The starting design is a 74-residue minibinder with three helices, modelled against a DUF3788 domain-containing protein from the Terrabacteria group.

Target sequence: MEWNEKFPKEKQPNYTDMADYIGGESKQLWLELFDYMDKSYKAKPKMTYSCCSMKPGWNVKFQKSGQSFGTLYPEEASFSVLIVISYKYDFVMENILDKLSPKMRVQYKNAGDYMKMGRWLMFTIMSKEDLDDYKILMSVKLTPKGNII

Starting binder sequence: SFEFAGLDQLGEAEIEARLYFFEHAEDVTHEFGASKADIEEFISDIERFFSKNPTRGRDFAENLNALRELARSL

Predicted structure:
Amino acid sequence: MEWNEKFPKEKQPNYTDMADYIGGESKQLWLELFDYMDKSYKAKPKMTYSCCSMKPGWNVKFQKSGQSFGTLYPEEASFSVLIVISYKYDFVMENILDKLSPKMRVQYKNAGDYMKMGRWLMFTIMSKEDLDDYKILMSVKLTPKGNII
Amino acid sequence: SFEFAGLDQLGEAEIEARLYFFEHAEDVTHEFGASKADIEEFISDIERFFSKNPTRGRDFAENLNALRELARSL
């Protein structure tokens, strides 16, 4: 059953429902991400509903200090991230490309233009490497505090 | 201001990127440095798109109202 069929707009899930839908190893990555957001940024999740045809349904947003960390989309055995990185960070991004996995470097270099304001990235998290790439991307926008993986 | 013209003619990834900005304008105004005039121009463009795509306009009515409030506050 698709995510937006199980939890339509009128039936908001809780965060346990999201983790259970993801399941498996990717559930643990989701939980690690929530802990990281709390510990490294003191960022609270915000649940919203999207009517976008690409990723319809209930999703999670994180932000801190006016910086958006993107939107998380629950999927079976994974979750996806949509994050936009402003062109004002281009110099910083170039300095950290060698810290990203080869897969994420390719995705960043191929990322589409977003409104003449930045590069947008849609990627799936299914491994620790994927999660680590996401943490690096967030660090471009805001320096994390405390324990970093 | 041509960023939203013909959203229904774009690939899904490009549409999602444009709707991401629309859905999160409050969250990204500081990050992108958008002015009141930028936001008002964006509202005008997306309203034109919704006039030709009324189902999408209804789907995003709350987001459009939030964006209007943002523009008013700037």

The binder's first helix lies across the target's strands and adjoining loops. Along it, Tyr20 rests on target Leu82, Glu23 hydrogen-bonds to target Ser50, and His24 to target Lys61 and Thr71. Farther on, binder Glu31 forms a salt bridge with target Lys141, and binder Phe32 sits against target Val84, Ser86 and Met117. The second helix touches target Met115, and the third meets target Cys51 and Cys52.

Every structure and every effect on binding here is a computational judgment of a predicted interface, not a measurement. Each mutant is made from, and compared with, the best design so far, called the working design.

## Mutant 1: E23L

The E23L form of the binder is predicted to grip the target less tightly. Binder Glu23 lies against target Ser50 and Cys52 and hydrogen-bonds to the serine. Leucine's side chain cannot make that bond, which may explain the loss, although the mutant cannot be placed reliably on the target.

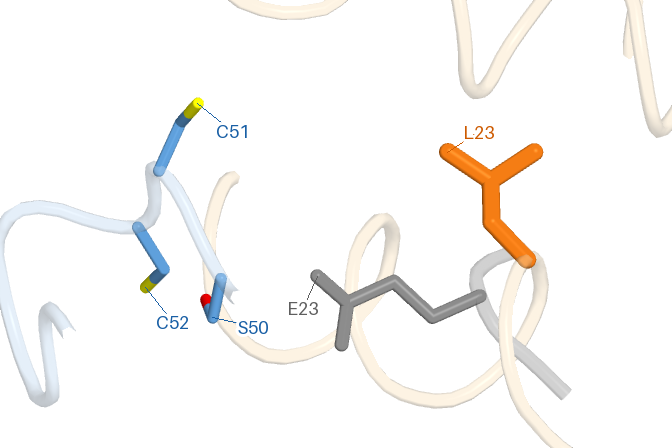
E23L is shown with the old side chain in gray, the new one in orange, and target Ser50, Cys51 and Cys52 in blue. Dashes in these pictures mark polar contacts in a single prediction; only those that persist from model to model count as bonds in the text.

## Mutant 2: E16D

For this binder, E16D is expected to hinder binding. Glu16, on the binder's first helix, only grazes target Cys52 and Met54. Aspartate keeps the charge but shortens the reach by one carbon. The mutant's pose is uncertain, and such faint starting contacts do not explain the result.

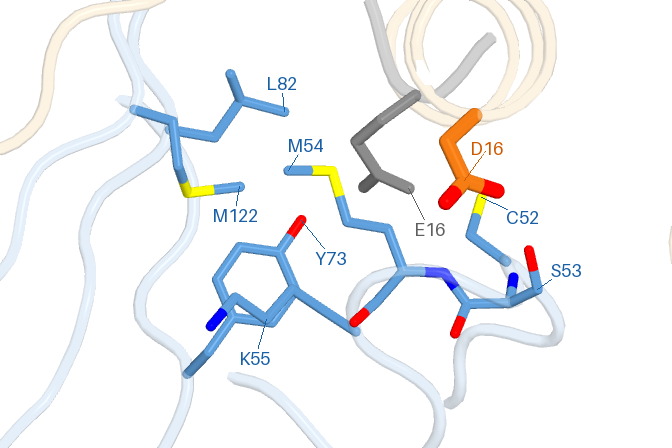
E16D is overlaid on the earlier design's pose, near target Cys52, Ser53, Met54 and Lys55.

## Mutant 3: Y20F and F42V

Together, Y20F and F42V are a predicted improvement on the working design. Binder Tyr20 rests on target Leu82, whereas Phe20 also reaches target Met54, Lys55, Tyr73 and Met122. Removing the hydroxyl plausibly lets the ring settle among these largely nonpolar neighbours without burying a polar group. On the binder's second helix, the smaller Val42 keeps the contact that Phe42 has with target Met115.

Elsewhere, binder Glu16 gains a hydrogen bond to the backbone of target Ser53, while bonds to target Tyr114 and Ser68 disappear. Neither change is tested alone, so neither can claim the credit. Both are carried forward.

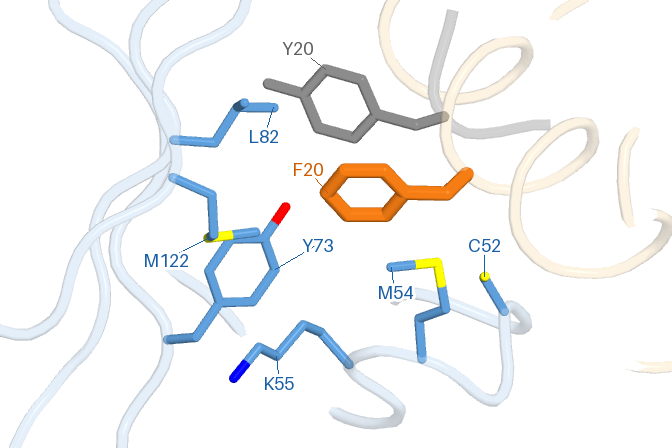
Y20F is shown with the old binder overlaid on the new pose, among target Met54, Lys55, Tyr73, Leu82 and Met122.

## Mutant 4: R18M

For R18M, the computed binding verdict is strongly unfavorable. Binder Arg18 has no consistent contact with the target, and the methionine mutant has no dependable pose, so the contacts offer no explanation. The arginine might support the binder's own fold, but that is conjecture.

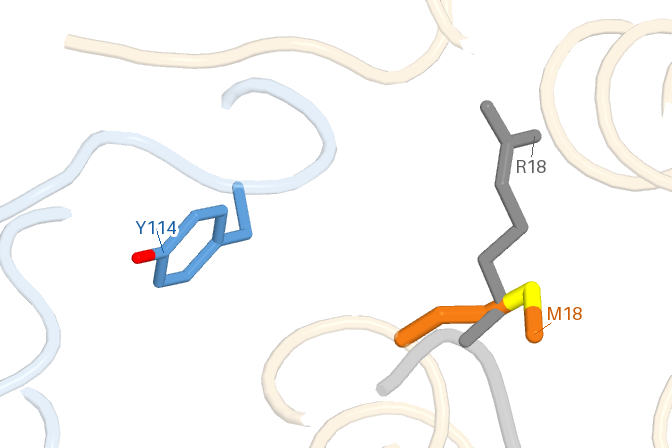
R18M is shown with target Tyr114.

## Mutant 5: H24F

The H24F form is predicted to hold the target far less tightly. In the working design, binder His24 hydrogen-bonds to target Thr71 and Tyr73 while leaning on target Leu82 and Trp120. Phenylalanine supplies a ring but lacks the nitrogens that make those bonds. Their loss is a likely cause, though the mutant's position on the target is too uncertain to confirm it.

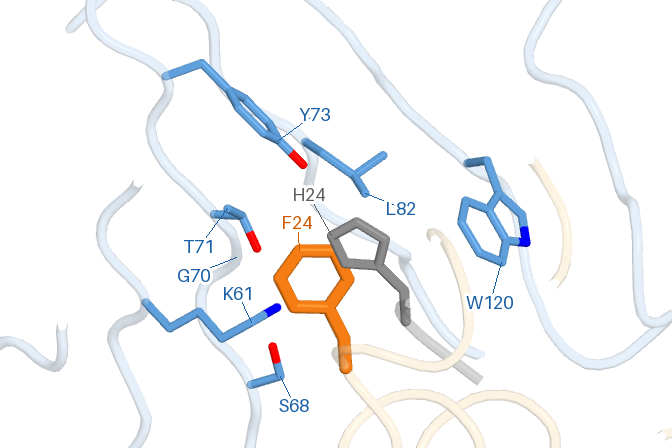
H24F is overlaid on the earlier design's pose, beside target Lys61, Thr71, Tyr73, Leu82 and Trp120.

## Mutant 6: T29F

For this binder, T29F greatly helps predicted binding. Thr29, on the binder's first helix, touches target Met115 and Met117, and Phe29 keeps the same partners. Flexible, sulfur-containing methionines fit well against aromatic rings, so phenylalanine probably offers them a better surface than small, polar threonine does.

Nearby, binder His24 trades its hydrogen bond to target Thr71 for one to target Lys61, and binder Glu31 regains its bond to the backbone of target Ser68. Binder Val42 loses contact with target Met115. T29F joins the working design.

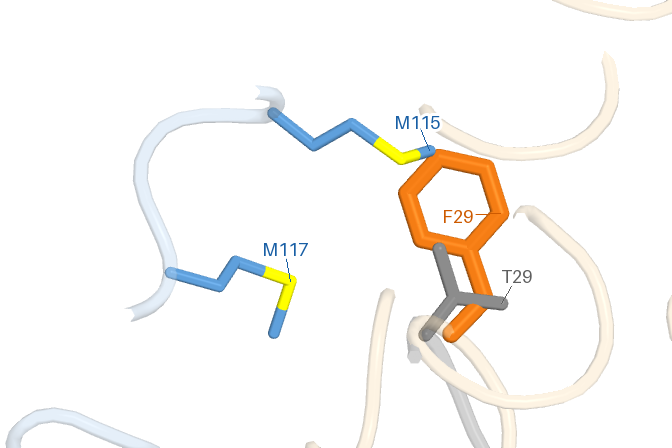
T29F is shown beside target Met115 and Met117.

## Mutant 7: L19W and F32W

The pair L19W and F32W is a large computed regression from the working design. Binder position 19 only brushes target Cys52 with either side chain. Binder Phe32, however, sits against target Val84, Ser86 and Met117, while Trp32 merely skims target Ser86 and Lys116. The larger ring may not fit that surface, although L19W could also contribute to the loss.

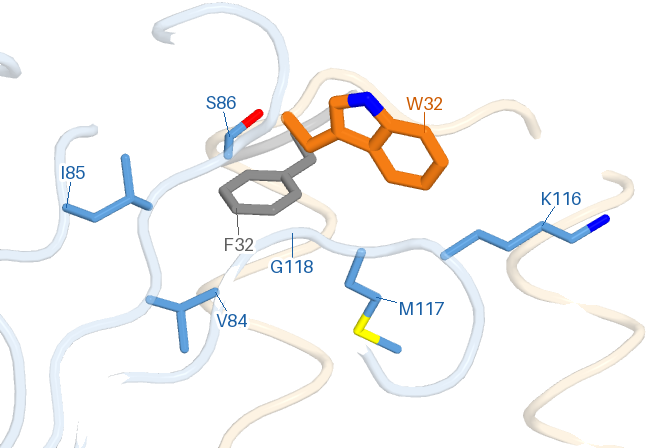
F32W is shown with target Val84, Ser86, Lys116 and Met117.

## Mutant 8: H24M and G33Y

Looking at H24M with G33Y, the predicted binding verdict is unfavorable. Binder Met24 keeps histidine's contacts with target Leu82 and Trp120, but no longer touches target Thr71 or hydrogen-bonds to target Lys61 and Tyr73. In the binder's loop, Gly33 grazes target Met117, and Tyr33 only grazes target Lys88. The missing bonds are a reasonable suspect, but replacing a flexible glycine may carry its own cost.

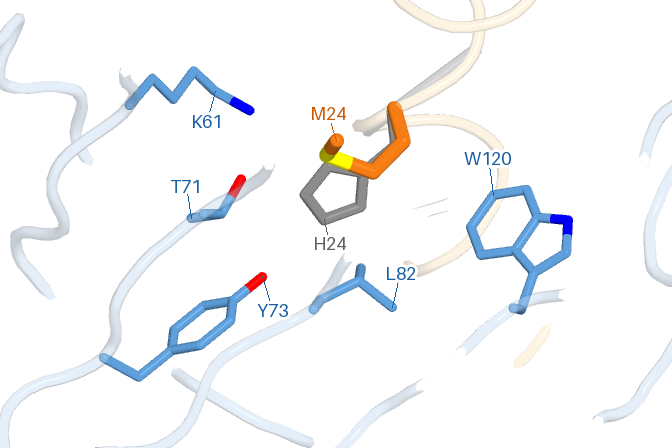
H24M is shown among target Lys61, Thr71, Tyr73, Leu82 and Trp120.

## Mutant 9: H24F

The H24F form, now made in a binder carrying Phe29, is predicted to grip less tightly. Binder Phe24 still lies against target Thr71, Leu82 and Trp120, but the hydrogen bonds to target Lys61 and Tyr73 are gone. Because the packing partners stay the same, this comparison suggests that histidine's polar atoms matter, in agreement with the other replacements at this position.

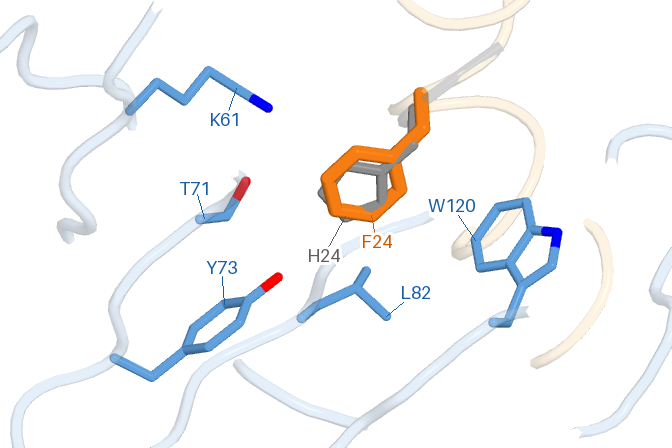
H24F is shown in the Phe29 binder, with target Lys61, Thr71, Tyr73, Leu82 and Trp120.

## Mutant 10: A25H and V28F

In this binder, A25H and V28F together are expected to hinder binding severely. Binder Ala25 touches target Met115, whereas His25 finds no lasting partner. Binder Val28 nestles against target Val84, Met115 and Trp120; of these, Phe28 keeps only Val84, and it adds target Ser68. This stretch of helix may lie too close to the target for bulky side chains, though the two effects cannot be separated.

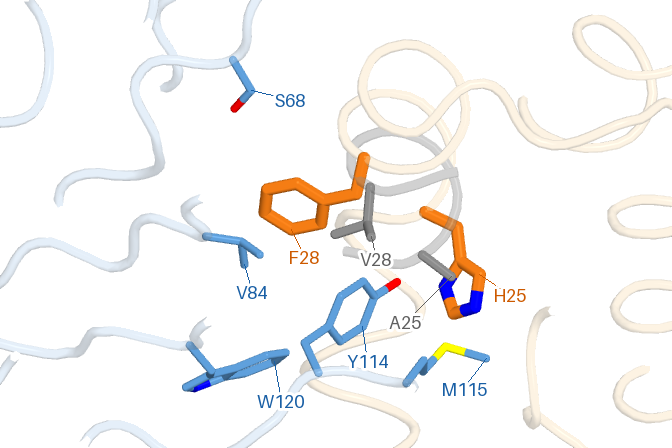
V28F and A25H are shown with target Ser68, Val84, Tyr114, Met115 and Trp120.

## Mutant 11: E31Q and F60Y

E31Q with F60Y is a predicted step back from the working design. Binder Glu31 has a salt bridge with target Lys141 and a hydrogen bond to the backbone of target Ser68. Neutral Gln31 loses both, instead hydrogen-bonding to target Lys141 and, through its backbone, to target Lys88.

On the third helix, binder Phe60 rests on target Cys51 and Cys52, while Tyr60 rests on the former and bonds to the latter's backbone. Binder Arg56 also loses its bond to the backbone of target Cys51. The lost charge is a plausible cause, but either change could be responsible.

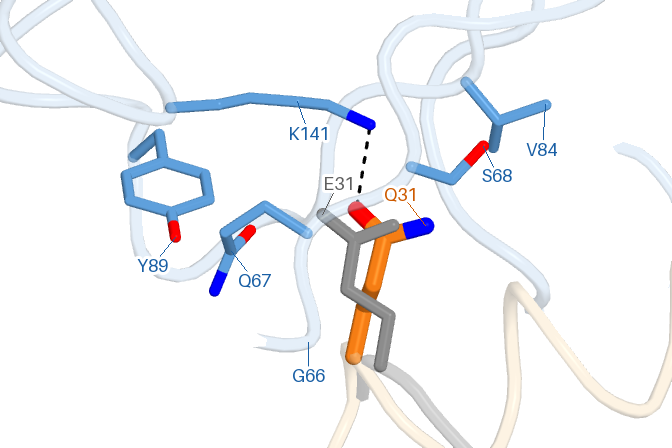
E31Q is shown with target Gln67, Ser68 and Lys141.

## Mutant 12: F21R

For F21R, the modelled binding verdict is favorable. Phe21, on the binder's first helix, lies against target Tyr114 and Trp120. Arg21 keeps both contacts and adds a hydrogen bond to the backbone of target Asp113. The backbones of binder Arg21 and Ala25 also bond to target Tyr114.

Arginine probably suits this spot because its long stem can lie along aromatic rings while its tip donates hydrogen bonds. Meanwhile, binder Phe20 exchanges target Leu82 for Trp120, and binder His24 loses its bond to target Lys61. F21R is carried forward.

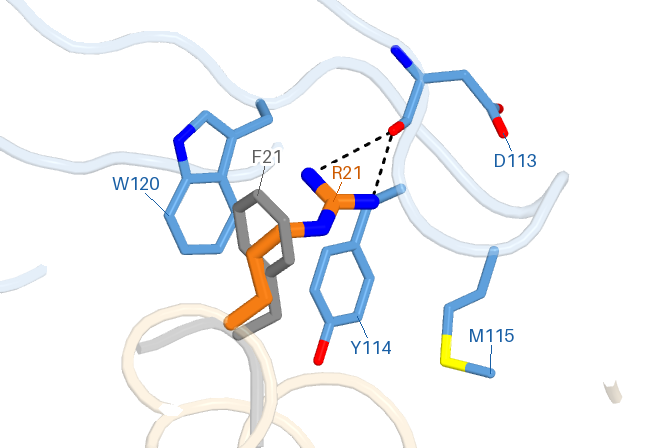
F21R is shown with target Asp113, Tyr114, Met115 and Trp120.

## Mutant 13: A17E

The A17E form is predicted to grip about as tightly as the working design. Alanine and glutamate at this first-helix position both just brush target Met54, so the new charge can probably stay in water. Binder Ala34 loses contact with target Met117 at no evident cost. The change is not kept.

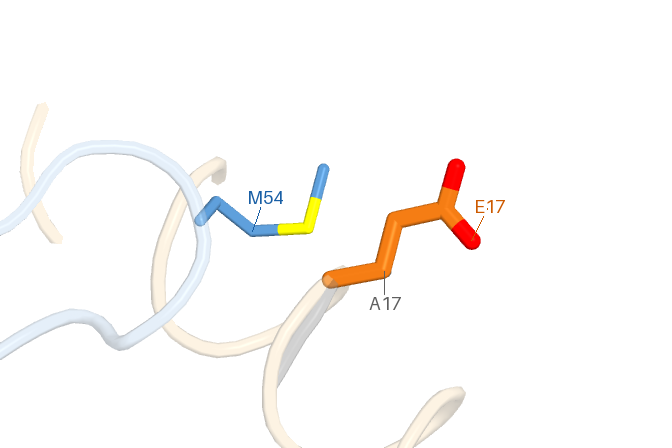
A17E is shown beside target Met54.

## Mutant 14: N65D

For this binder, N65D is computed to be roughly binding-neutral. Position 65 is on the binder's third helix, where neither asparagine nor aspartate consistently reaches the target. The added charge presumably has little to act on, and the working design keeps Asn65.

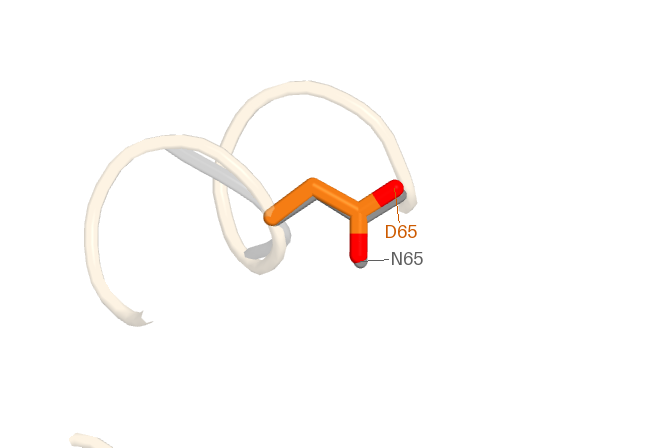
N65D is shown with no target residue close enough to be drawn.

## Mutant 15: E3F and R21F

Combining E3F and R21F gives a predicted regression from the working design. In the binder's opening loop, Glu3 only skims target Met115, while Phe3 settles against target Tyr114 and Met115. Restoring binder Phe21 keeps the contacts with target Tyr114 and Trp120, but the hydrogen bonds to target Asp113 and Tyr114 vanish. This fits the earlier preference for arginine, although the effect of E3F alone is unknown.

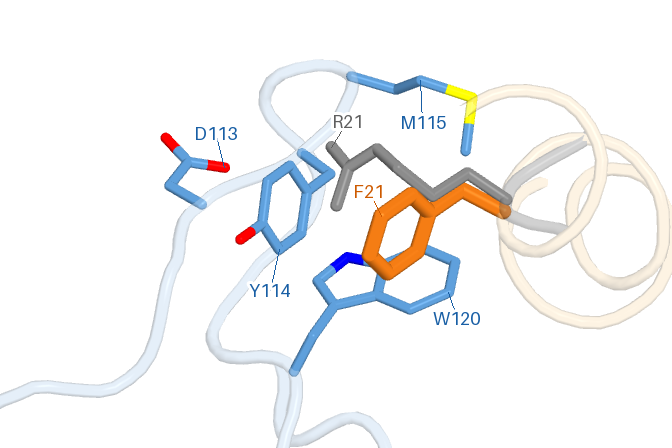
R21F is shown with target Asp113, Tyr114, Met115 and Trp120.

## Mutant 16: E3Q

Looking at E3Q, the predicted binding verdict is about neutral. Binder Gln3 makes fuller contact with target Met115 than Glu3 does, yet brings no clear benefit, perhaps because a chain end tends to be mobile. The working design keeps Glu3.

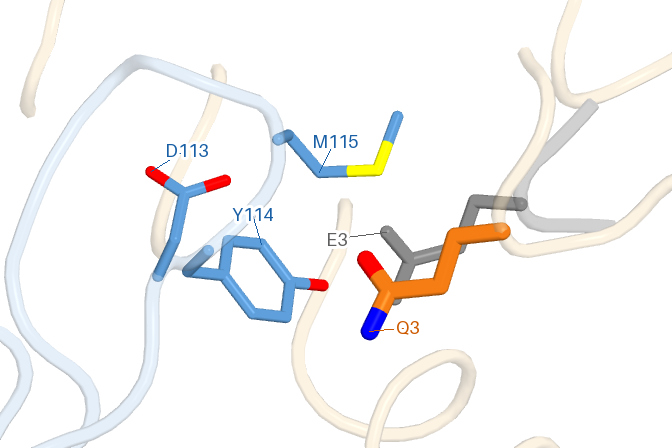
E3Q is shown near target Asp113, Tyr114 and Met115.

## Mutant 17: E31D

The E31D form is expected to grip the target less tightly. Binder Asp31 retains the salt bridge with target Lys141 and the contact with target Gln67. Unlike Glu31, it neither touches target Ser68 nor bonds to its backbone. Charge alone therefore seems insufficient: glutamate's extra carbon probably lets it reach both the lysine and the serine.

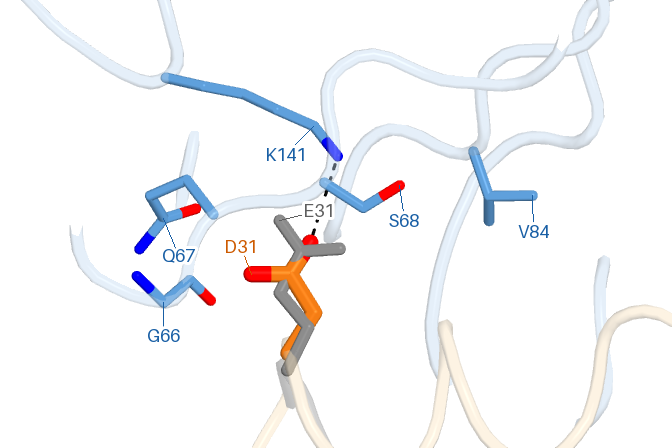
E31D is shown with target Gln67, Ser68 and Lys141.

## The resulting design and what the predictions favor

The best-ranked design overall is mutant 12, which carries Y20F, F21R, T29F and F42V. It is predicted to bind far better than the start, and its interface is modelled with confidence.

Final binder sequence: SFEFAGLDQLGEAEIEARLFRFEHAEDVFHEFGASKADIEEVISDIERFFSKNPTRGRDFAENLNALRELARSL

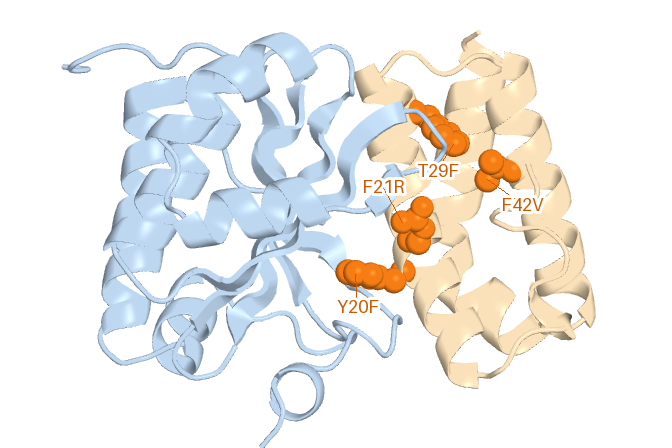
The whole final complex is shown with the target in pale blue, the binder in pale orange, and the Y20F, F21R, T29F and F42V side chains as orange spheres.

The predictions favor a binder whose first helix carries most of the interface, with phenylalanines on the largely nonpolar patches. Binder Phe29 suits target Met115 and Met117, the clearest gain from a single change. Binder Phe20 sits among target Met54, Tyr73, Trp120 and Met122, and binder Phe32 covers target Val84 through Ser86, though the evidence for both comes from paired changes.

Among these rings, the predictions favor polar side chains with suitable reach. Binder Arg21 lies along target Tyr114 and Trp120 and bonds to the backbone of target Asp113. Binder Glu23 bonds to target Ser50, binder His24 combines packing with a bond to target Tyr73, and binder Glu31 spans target Ser68 and Lys141. Binder Glu16 and Arg18 are also worth keeping, for less clear reasons, while the single changes at binder positions 3, 17 and 65 make little difference.

For predicted binding, the things to avoid in the binder are nonpolar replacements at positions 23 and 24, shorter acids at 16 and 31, and probably extra bulk at 25, 28 and 32.